Engineer: The surface our binder covers is mostly helical, mixing hydrophobic and charged side chains, with a stretch of loop near the C-terminus. It belongs to a YlbF family regulator from Phycisphaerae, and the design is a 72-residue minibinder.

Target: MPVDTQQILSEAEKLGQLVATHPAVARFKDAQKAVAGDPEAGRLLQEFDRTLDALGRQEQAGMPVTDAQRMQLESLQTRISSHLKIKALNLAQVEFVDILRKVTQTIQAQVQGTGGGAAQPAPAPASKILM

Starting binder: MSPELERAARIFEEAYPEGAREMRELHRELGERERDLFSLFAEAMKQYEADPSDPYGLLFAMAVLRALRRMR

Predicted structure:
């Protein structure tokens, strides 16, 4: 009896439930909550985005990045790099994406038999704060 | 694309494959008009490659990507 799509999706749901129990997923979810609940993290990330927006619009008008703007980015770098909740979120996101990539690669290996060749699809990162 | 930016895109792809694809599309559209932003992206990924335990370079590269989206 050949398997149908509904059976495949049922197994995928079970796999998703198993993945959801991985400690990296819990760390990622906790880190997202921690950053979302931290007004300083929000302000810092917004200031960073506004600075880059100004640089991009300035550059479209033919004006290069100034030394003052580079110094401002360096200051933001120091503040962001020392923000433990932002750091934890990024590290947890990298680990979570790696797990999903490995799961996808494992599935592809079974379908392809020998692996390799085709472009490797990986799930998009879910974090909107970093994107 | 310069060799430095191409390397940066490959490293970025390991963390964010859809983002790397989008970065390449944005470079095709904006590469001549936003040279400094693309240079900042490449510098950020070089920093991340040198020390992946420090997430700042990856965060910076993602912020540059968001800015490039807004410059379209």
């Amino acid at each position: 009896m050949p398997v149908d799509t509904q059976q495949i999706l049922s197994e995928a749901e079970k796999l998703g439930q198993l993945v959801a129990t991985h400690p990296a997923v819990a760390r990622f979810k906790d880190a997202q909550k921690a950053v979302a609940g931290d007004p300083e993290a929000g302000r810092l990330l917004q200031e960073f985005d506004r600075t880059l927006d100004a640089l991009g619009r300035q550059e479209q008008a033919g004006m290069p990045v100034t030394d003052a703007q580079r110094m401002q980015l360096e200051s933001l770098q120091t503040r962001i790099s020392s923000h433990l909740k932002i750091k934890a979120l990024n590290l947890a996101q990298v680990e979570f994406v790696d797990i999903l990539r490995k799961v996808t690669q494992t599935i592809q290996a079974q379908v392809q038999g020998t692996g390799g060749g085709a472009a490797q699809p990986a799930p998009a990162p879910a974090s909107k704060i970093l994107m | 694309m310069s060799p430095e930016l191409e390397r940066a895109a490959r490293i970025f792809e390991e963390a964010y494959p859809e983002g790397a694809r989008e970065m390449r599309e944005l470079h095709r559209e904006l590469g001549e008009r936003e040279r400094d932003l693309f240079s900042l992206f490449a510098e950020a990924m070089k920093q991340y490659e040198a020390d992946p335990s420090d997430p700042y370079g990856l965060l910076f590269a993602m912020a540059v990507l968001r800015a490039l989206r807004r410059m379209r």

Analyst: Every structure and outcome here is computed rather than measured, so each verdict on binding is a prediction. Each variant is compared with the baseline, the best design up to that point.

Engineer: Is the binder variant with R66Y and R70V a gain, a loss or neutral for binding?

Analyst: A large predicted loss. Binder R66 forms a salt bridge with target D49 and hydrogen-bonds to the backbone of target I129 and L130, while binder R70 pairs with target D53. The variant has no reliable bound structure. Removing both positive charges from this acidic patch is a likely cause, though their effects can't be separated.

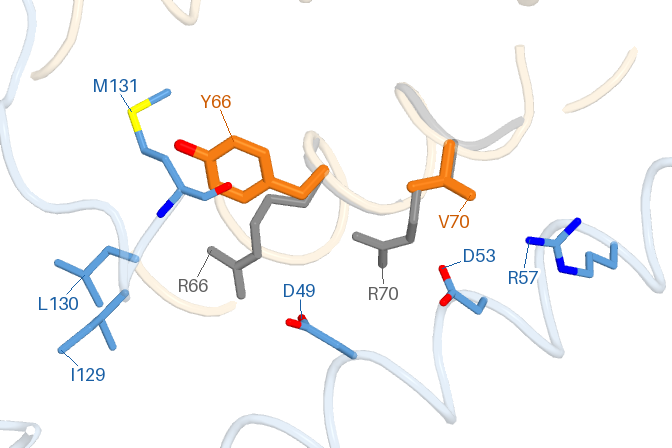
R66Y and R70V overlaid on the baseline pose near target D49, D53 and I129 to M131, with old side chains gray, new ones orange and target residues blue. Here and below, any dashes link polar atoms that lie close in one sampled model; the text counts only contacts that most of the models share.

Engineer: Choose one label for R33E: beneficial, detrimental or neutral.

Analyst: Strongly detrimental, by prediction. Binder R33, in helix 2, only grazes target E59 and Q60, yet the variant can't be placed with confidence. So little contact hardly explains that, although a new negative charge near target E59 may be repelled.

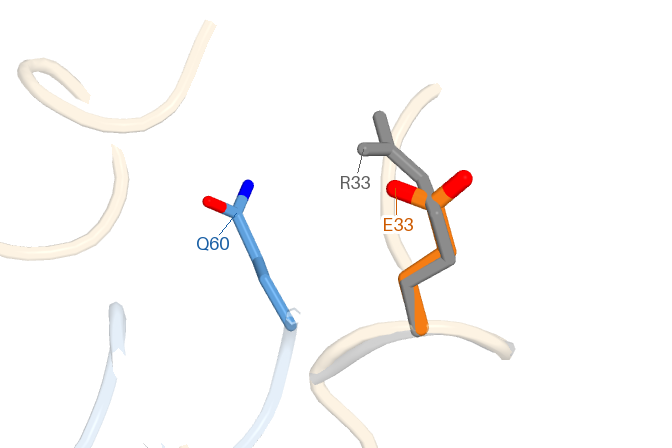
R33E overlaid on the baseline pose beside target Q60.

Engineer: If the baseline acquires R66E, which way does binding move?

Analyst: Sharply downward, in the prediction. A carboxylate replaces the arginine that pairs with target D49, and no dependable pose emerges. Glutamate probably repels D49, and its side chain cannot donate hydrogen bonds to the backbone of the target's tail.

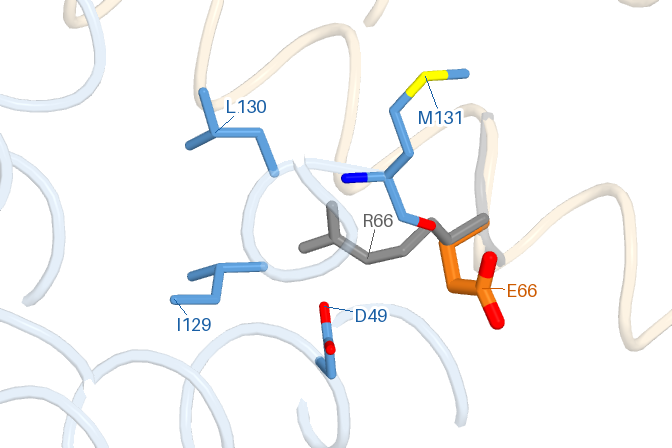
R66E overlaid on the baseline pose with target D49, I129, L130 and M131.

Engineer: Gain, loss or neutral for Y48I with F60V?

Analyst: A large modelled loss. Binder F60, in helix 4, rests against target F48, L52 and L73, whereas binder Y48 just brushes target V94. The variant's placement is uncertain. Valine may be too small to cover that hydrophobic patch, but neither mutation is seen alone.

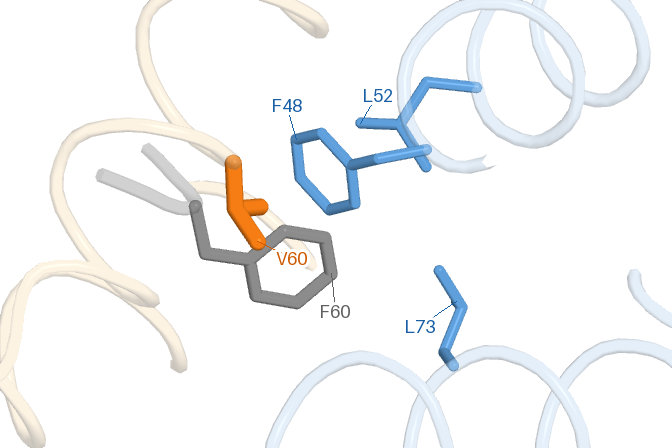
F60V with target F48, L52 and L73.

Engineer: Which label fits E34I?

Analyst: Detrimental, by a wide predicted margin. Binder E34 lies in a loop against target G56, E59 and Q60. Removing an acid next to E59 might seem helpful, but the variant has no trustworthy pose, and the contacts don't say why.

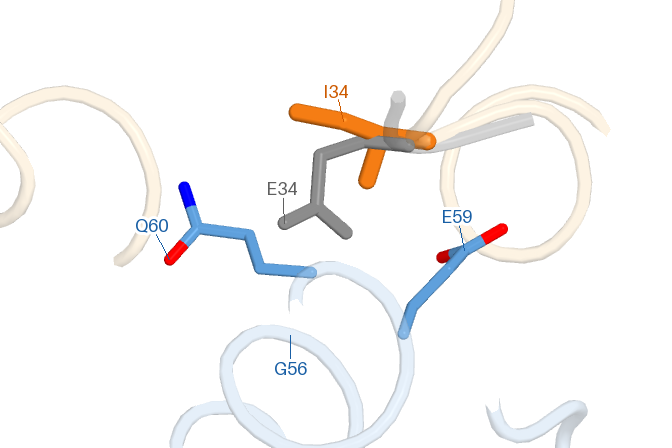
E34I overlaid on the baseline pose near target G56, E59 and Q60.

Engineer: Where would M62I take binding?

Analyst: Far downward, as computed. Binder M62 nestles against L130 and M131 of the target's tail, and with isoleucine no convincing complex forms. A stiffer, branched side chain may fit that tail less well than flexible methionine.

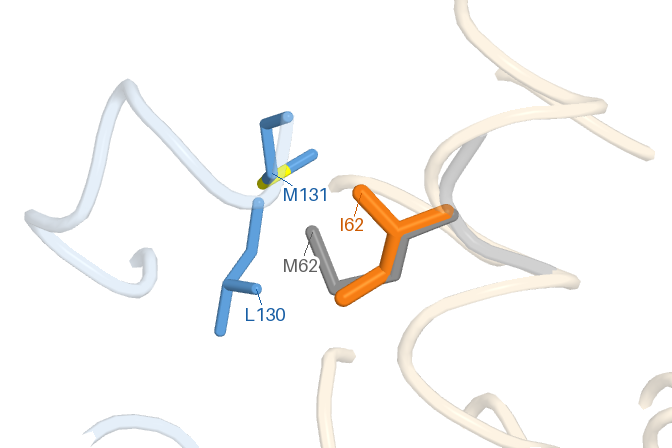
M62I overlaid on the baseline pose beside target L130 and M131.

Engineer: Label the D36F variant as gain, loss or neutral.

Analyst: A large predicted gain. Binder D36, in helix 3, holds a negative charge close to target E59. Phenylalanine keeps the backbone hydrogen bond to E59 and reaches target L55, V65, R70 and L73. Relieving repulsion and burying nonpolar surface probably both help. Elsewhere, binder Y56 gains hydrogen bonds to the backbone of target S81 and K87, while binder F60 loses touch with target L52. D36F joins the baseline.

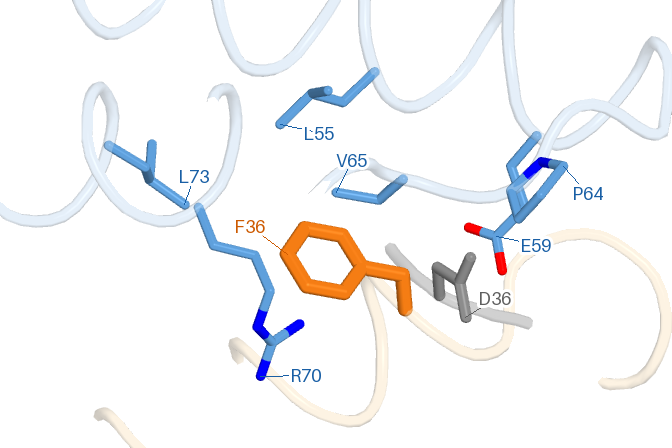
D36F among target L55, E59, V65, R70 and L73.

Engineer: Is A15R with R70H beneficial, detrimental or neutral?

Analyst: Beneficial, in the prediction. Binder A15, in helix 1, scarcely reaches target V97. Arginine there lies against target V94 and forms a salt bridge with D98, despite the target's positive R101 nearby. Binder H70 stays against target D53, with a hydrogen bond replacing the salt bridge, and binder F36 slips off target L55. The new ion pair may drive the improvement, but the credit belongs to the two mutations together, and both carry forward.

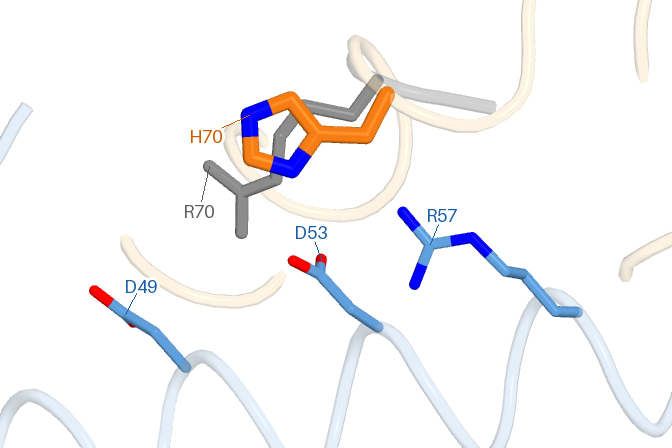
R70H with target D49, D53 and R57.

Engineer: Suppose this baseline acquires F36K. Which way does binding go?

Analyst: Steeply downward, as modelled. Binder F36 contacts target V65, R70 and L73, and the lysine variant has no reliable pose. A positive charge probably suits neither the hydrophobic residues nor the target's arginine.

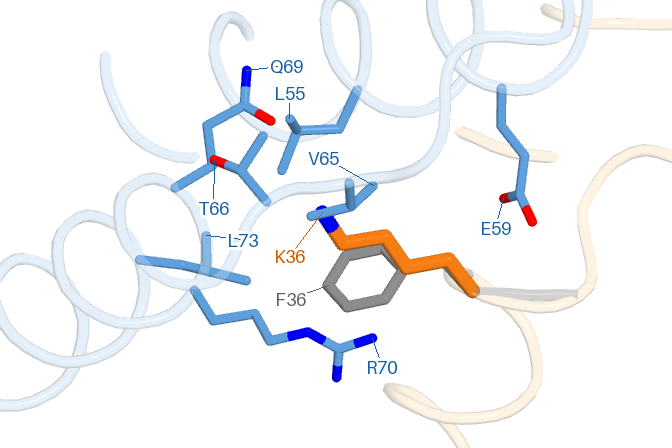
F36K overlaid on the baseline pose near target L55, E59, V65, R70 and L73.

Engineer: Gain, loss or neutral for E34V?

Analyst: Predicted neutral, so the baseline keeps E34. Valine removes the like charge near target E59 and touches target Q60 instead of G56, perhaps an even trade. The similar E34I fares much worse, but on a different baseline, and the contacts don't explain the gap.

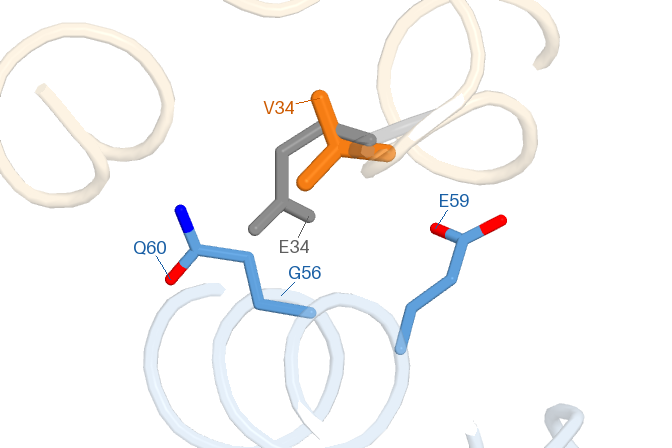
E34V with target G56, E59 and Q60.

Engineer: Choose a label for R66L.

Analyst: Severely detrimental, as computed. Binder R66 now bridges target D49 and the backbone of target L130 and M131. Leucine's side chain can make none of those polar bonds, and the variant can't be docked convincingly. Alongside the tyrosine and glutamate variants, this suggests that arginine's charge and hydrogen bonding matter here.

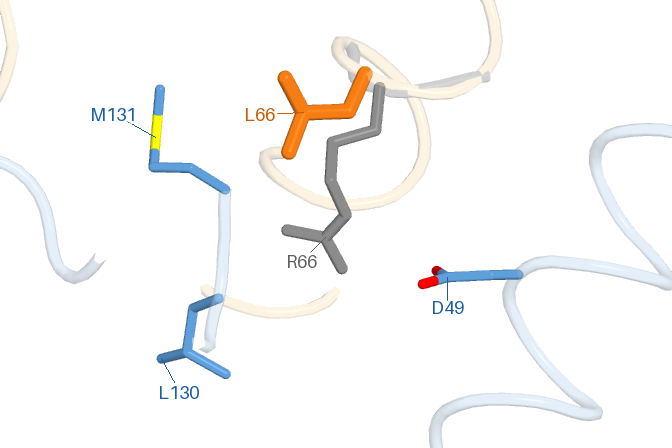
R66L overlaid on the baseline pose with target D49, L130 and M131.

Engineer: Which direction would binding move with Y56I?

Analyst: Upward, by prediction. Binder Y56, in helix 4, touches target I80, S81 and K87 and hydrogen-bonds to the backbone of the latter two. Isoleucine keeps only a contact with S81, and binder P55 stops packing against target N90. Those losses don't account for an improvement, though the smaller residue may be easier to accommodate. Y56I enters the baseline.

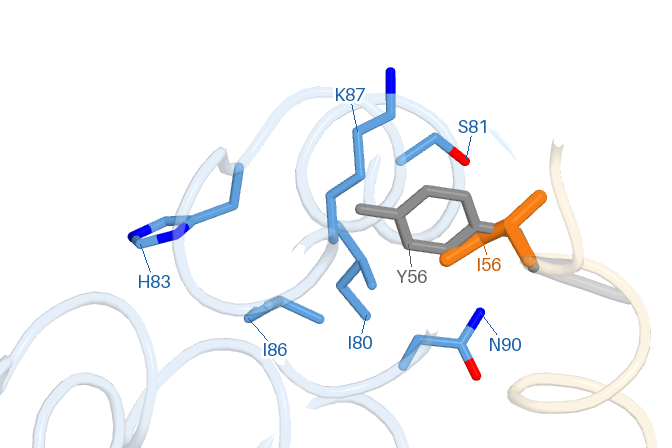
Y56I near target I80, S81, K87 and N90.

Engineer: Is M71W a gain, a loss or neutral?

Analyst: Neutral, as modelled. Binder M71 lies across target D53, G56, R57 and Q60. Tryptophan gives up D53 but retains the others, including the backbone hydrogen bond to Q60. Added contacts elsewhere, such as binder V64 with target L52, bring no clear advantage. The site seems to tolerate bulk, and M71 stays.

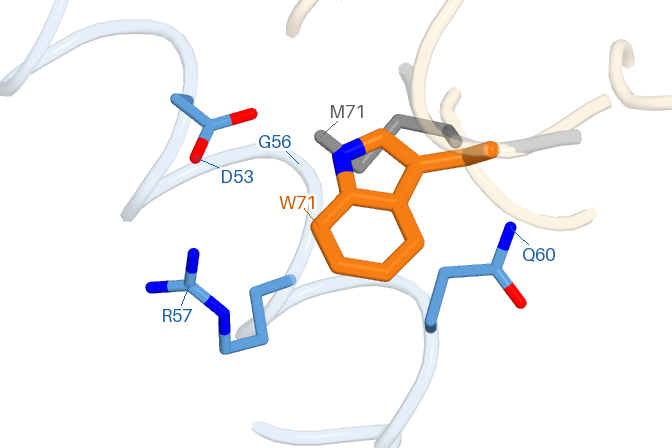
M71W with target D53, G56, R57 and Q60.

Engineer: Beneficial, detrimental or neutral for L37H with M71K?

Analyst: Highly detrimental, in the prediction. Binder residue 37 shifts from target G56 to L52. Binder K71 forms a salt bridge with target D53 but gives up methionine's broad packing and the backbone bond to target Q60. Binder R35 also loses its backbone bond to target E59. The ion pair apparently can't offset all that, though either mutation could be responsible.

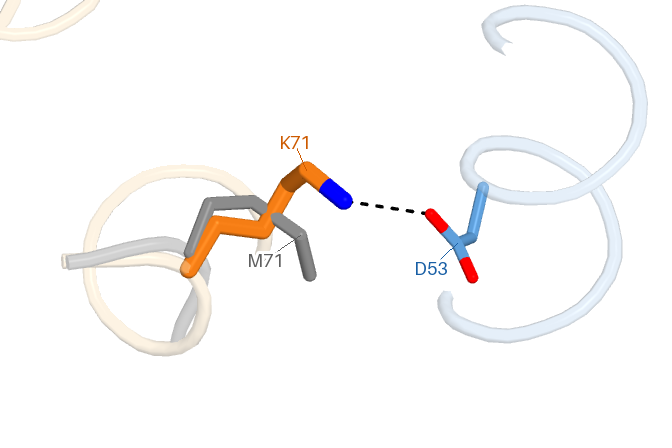
M71K beside target D53, with the old binder overlaid on the new pose.

Engineer: If the baseline takes on L30A, where does binding go?

Analyst: Probably nowhere, as the prediction stays flat. Binder L30, in helix 2, only skims target Q60, and alanine makes no lasting contact. Binder E34 loses its contacts while binder D54 gains a salt bridge with target K87. Position 30 looks peripheral, and the baseline is unchanged.

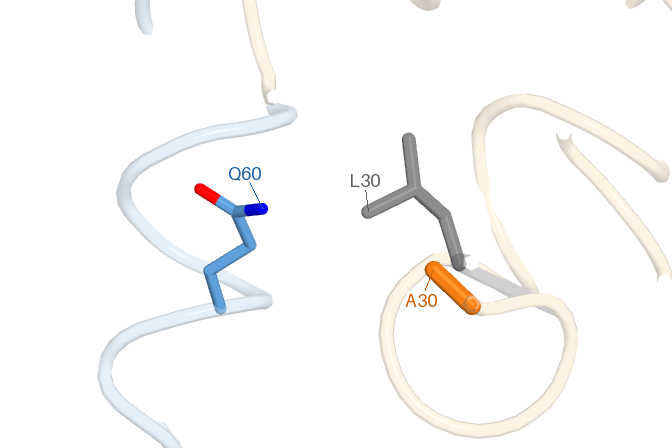
L30A near target Q60.

Engineer: How do you label the E18W variant?

Analyst: A large computed loss. Binder E18, in helix 2, touches P121 in a target loop. Tryptophan instead lies against target L55, E59 and V65, and the binder adopts a different pose. The big ring may compete for the patch that binder F36 otherwise occupies.

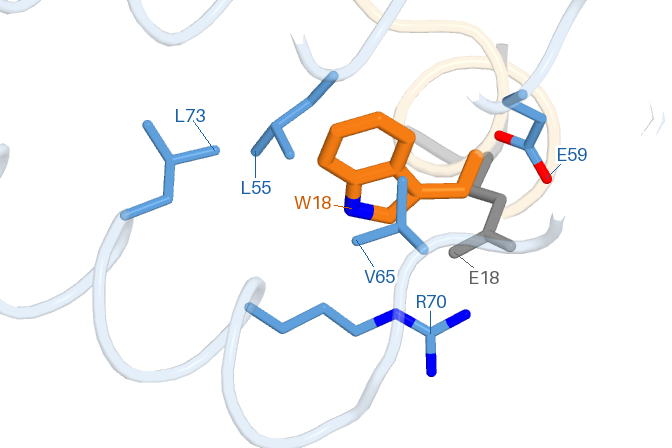
E18W near target L55, E59, V65, R70 and L73, with the old binder overlaid on the new pose.

Engineer: Choose one label for F36I.

Analyst: Neutral, by prediction. Isoleucine keeps the contact with target V65 and the backbone bond to target E59, and it leans on target L55 and E59 in place of R70 and L73. Given the poorer showing of aspartate and lysine, hydrophobic character seems to matter more than an aromatic ring. F36 stays.

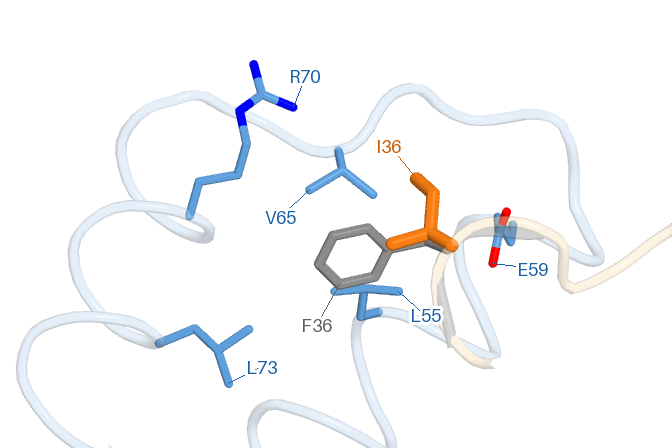
F36I with target L55, E59, V65, R70 and L73.

Engineer: Which design ranks highest overall?

Analyst: The one carrying A15R, D36F, Y56I and R70H. It is predicted to bind far better than the start, with a confidently modelled interface.

Its sequence: MSPELERAARIFEERYPEGAREMRELHRELGERERFLFSLFAEAMKQYEADPSDPIGLLFAMAVLRALRHMR

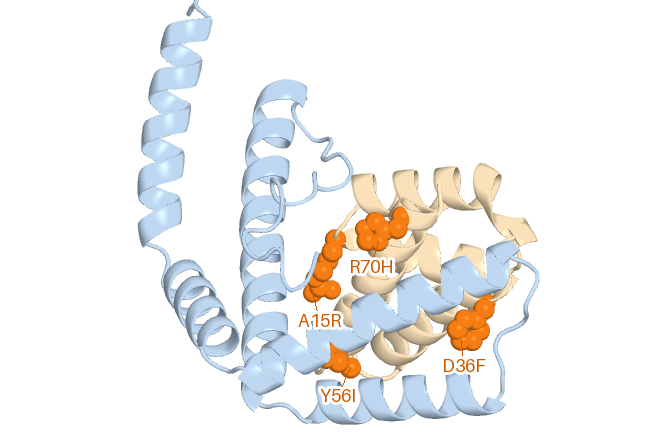
The whole final complex, with the target pale blue, the binder pale orange and side chains that differ from the start as orange spheres.

Engineer: So what does this target want from a binder?

Analyst: The predictions favor a hydrophobic side chain, phenylalanine or isoleucine, at binder position 36, facing the patch around target V65. On helix 4 they favor arginine at 66 to link target D49 with the tail backbone, methionine at 62 against that tail, and isoleucine over tyrosine at 56. Binder position 71 accepts methionine or tryptophan.

Evidence from paired mutations is less certain, but it supports binder F60 against target F48, and binder R15 near target D98 together with binder H70 at target D53.

In the binder, the predictions argue against a charge at 36, replacing R66, glutamate at 33, isoleucine at 34 or 62, tryptophan at 18, and L37H combined with M71K.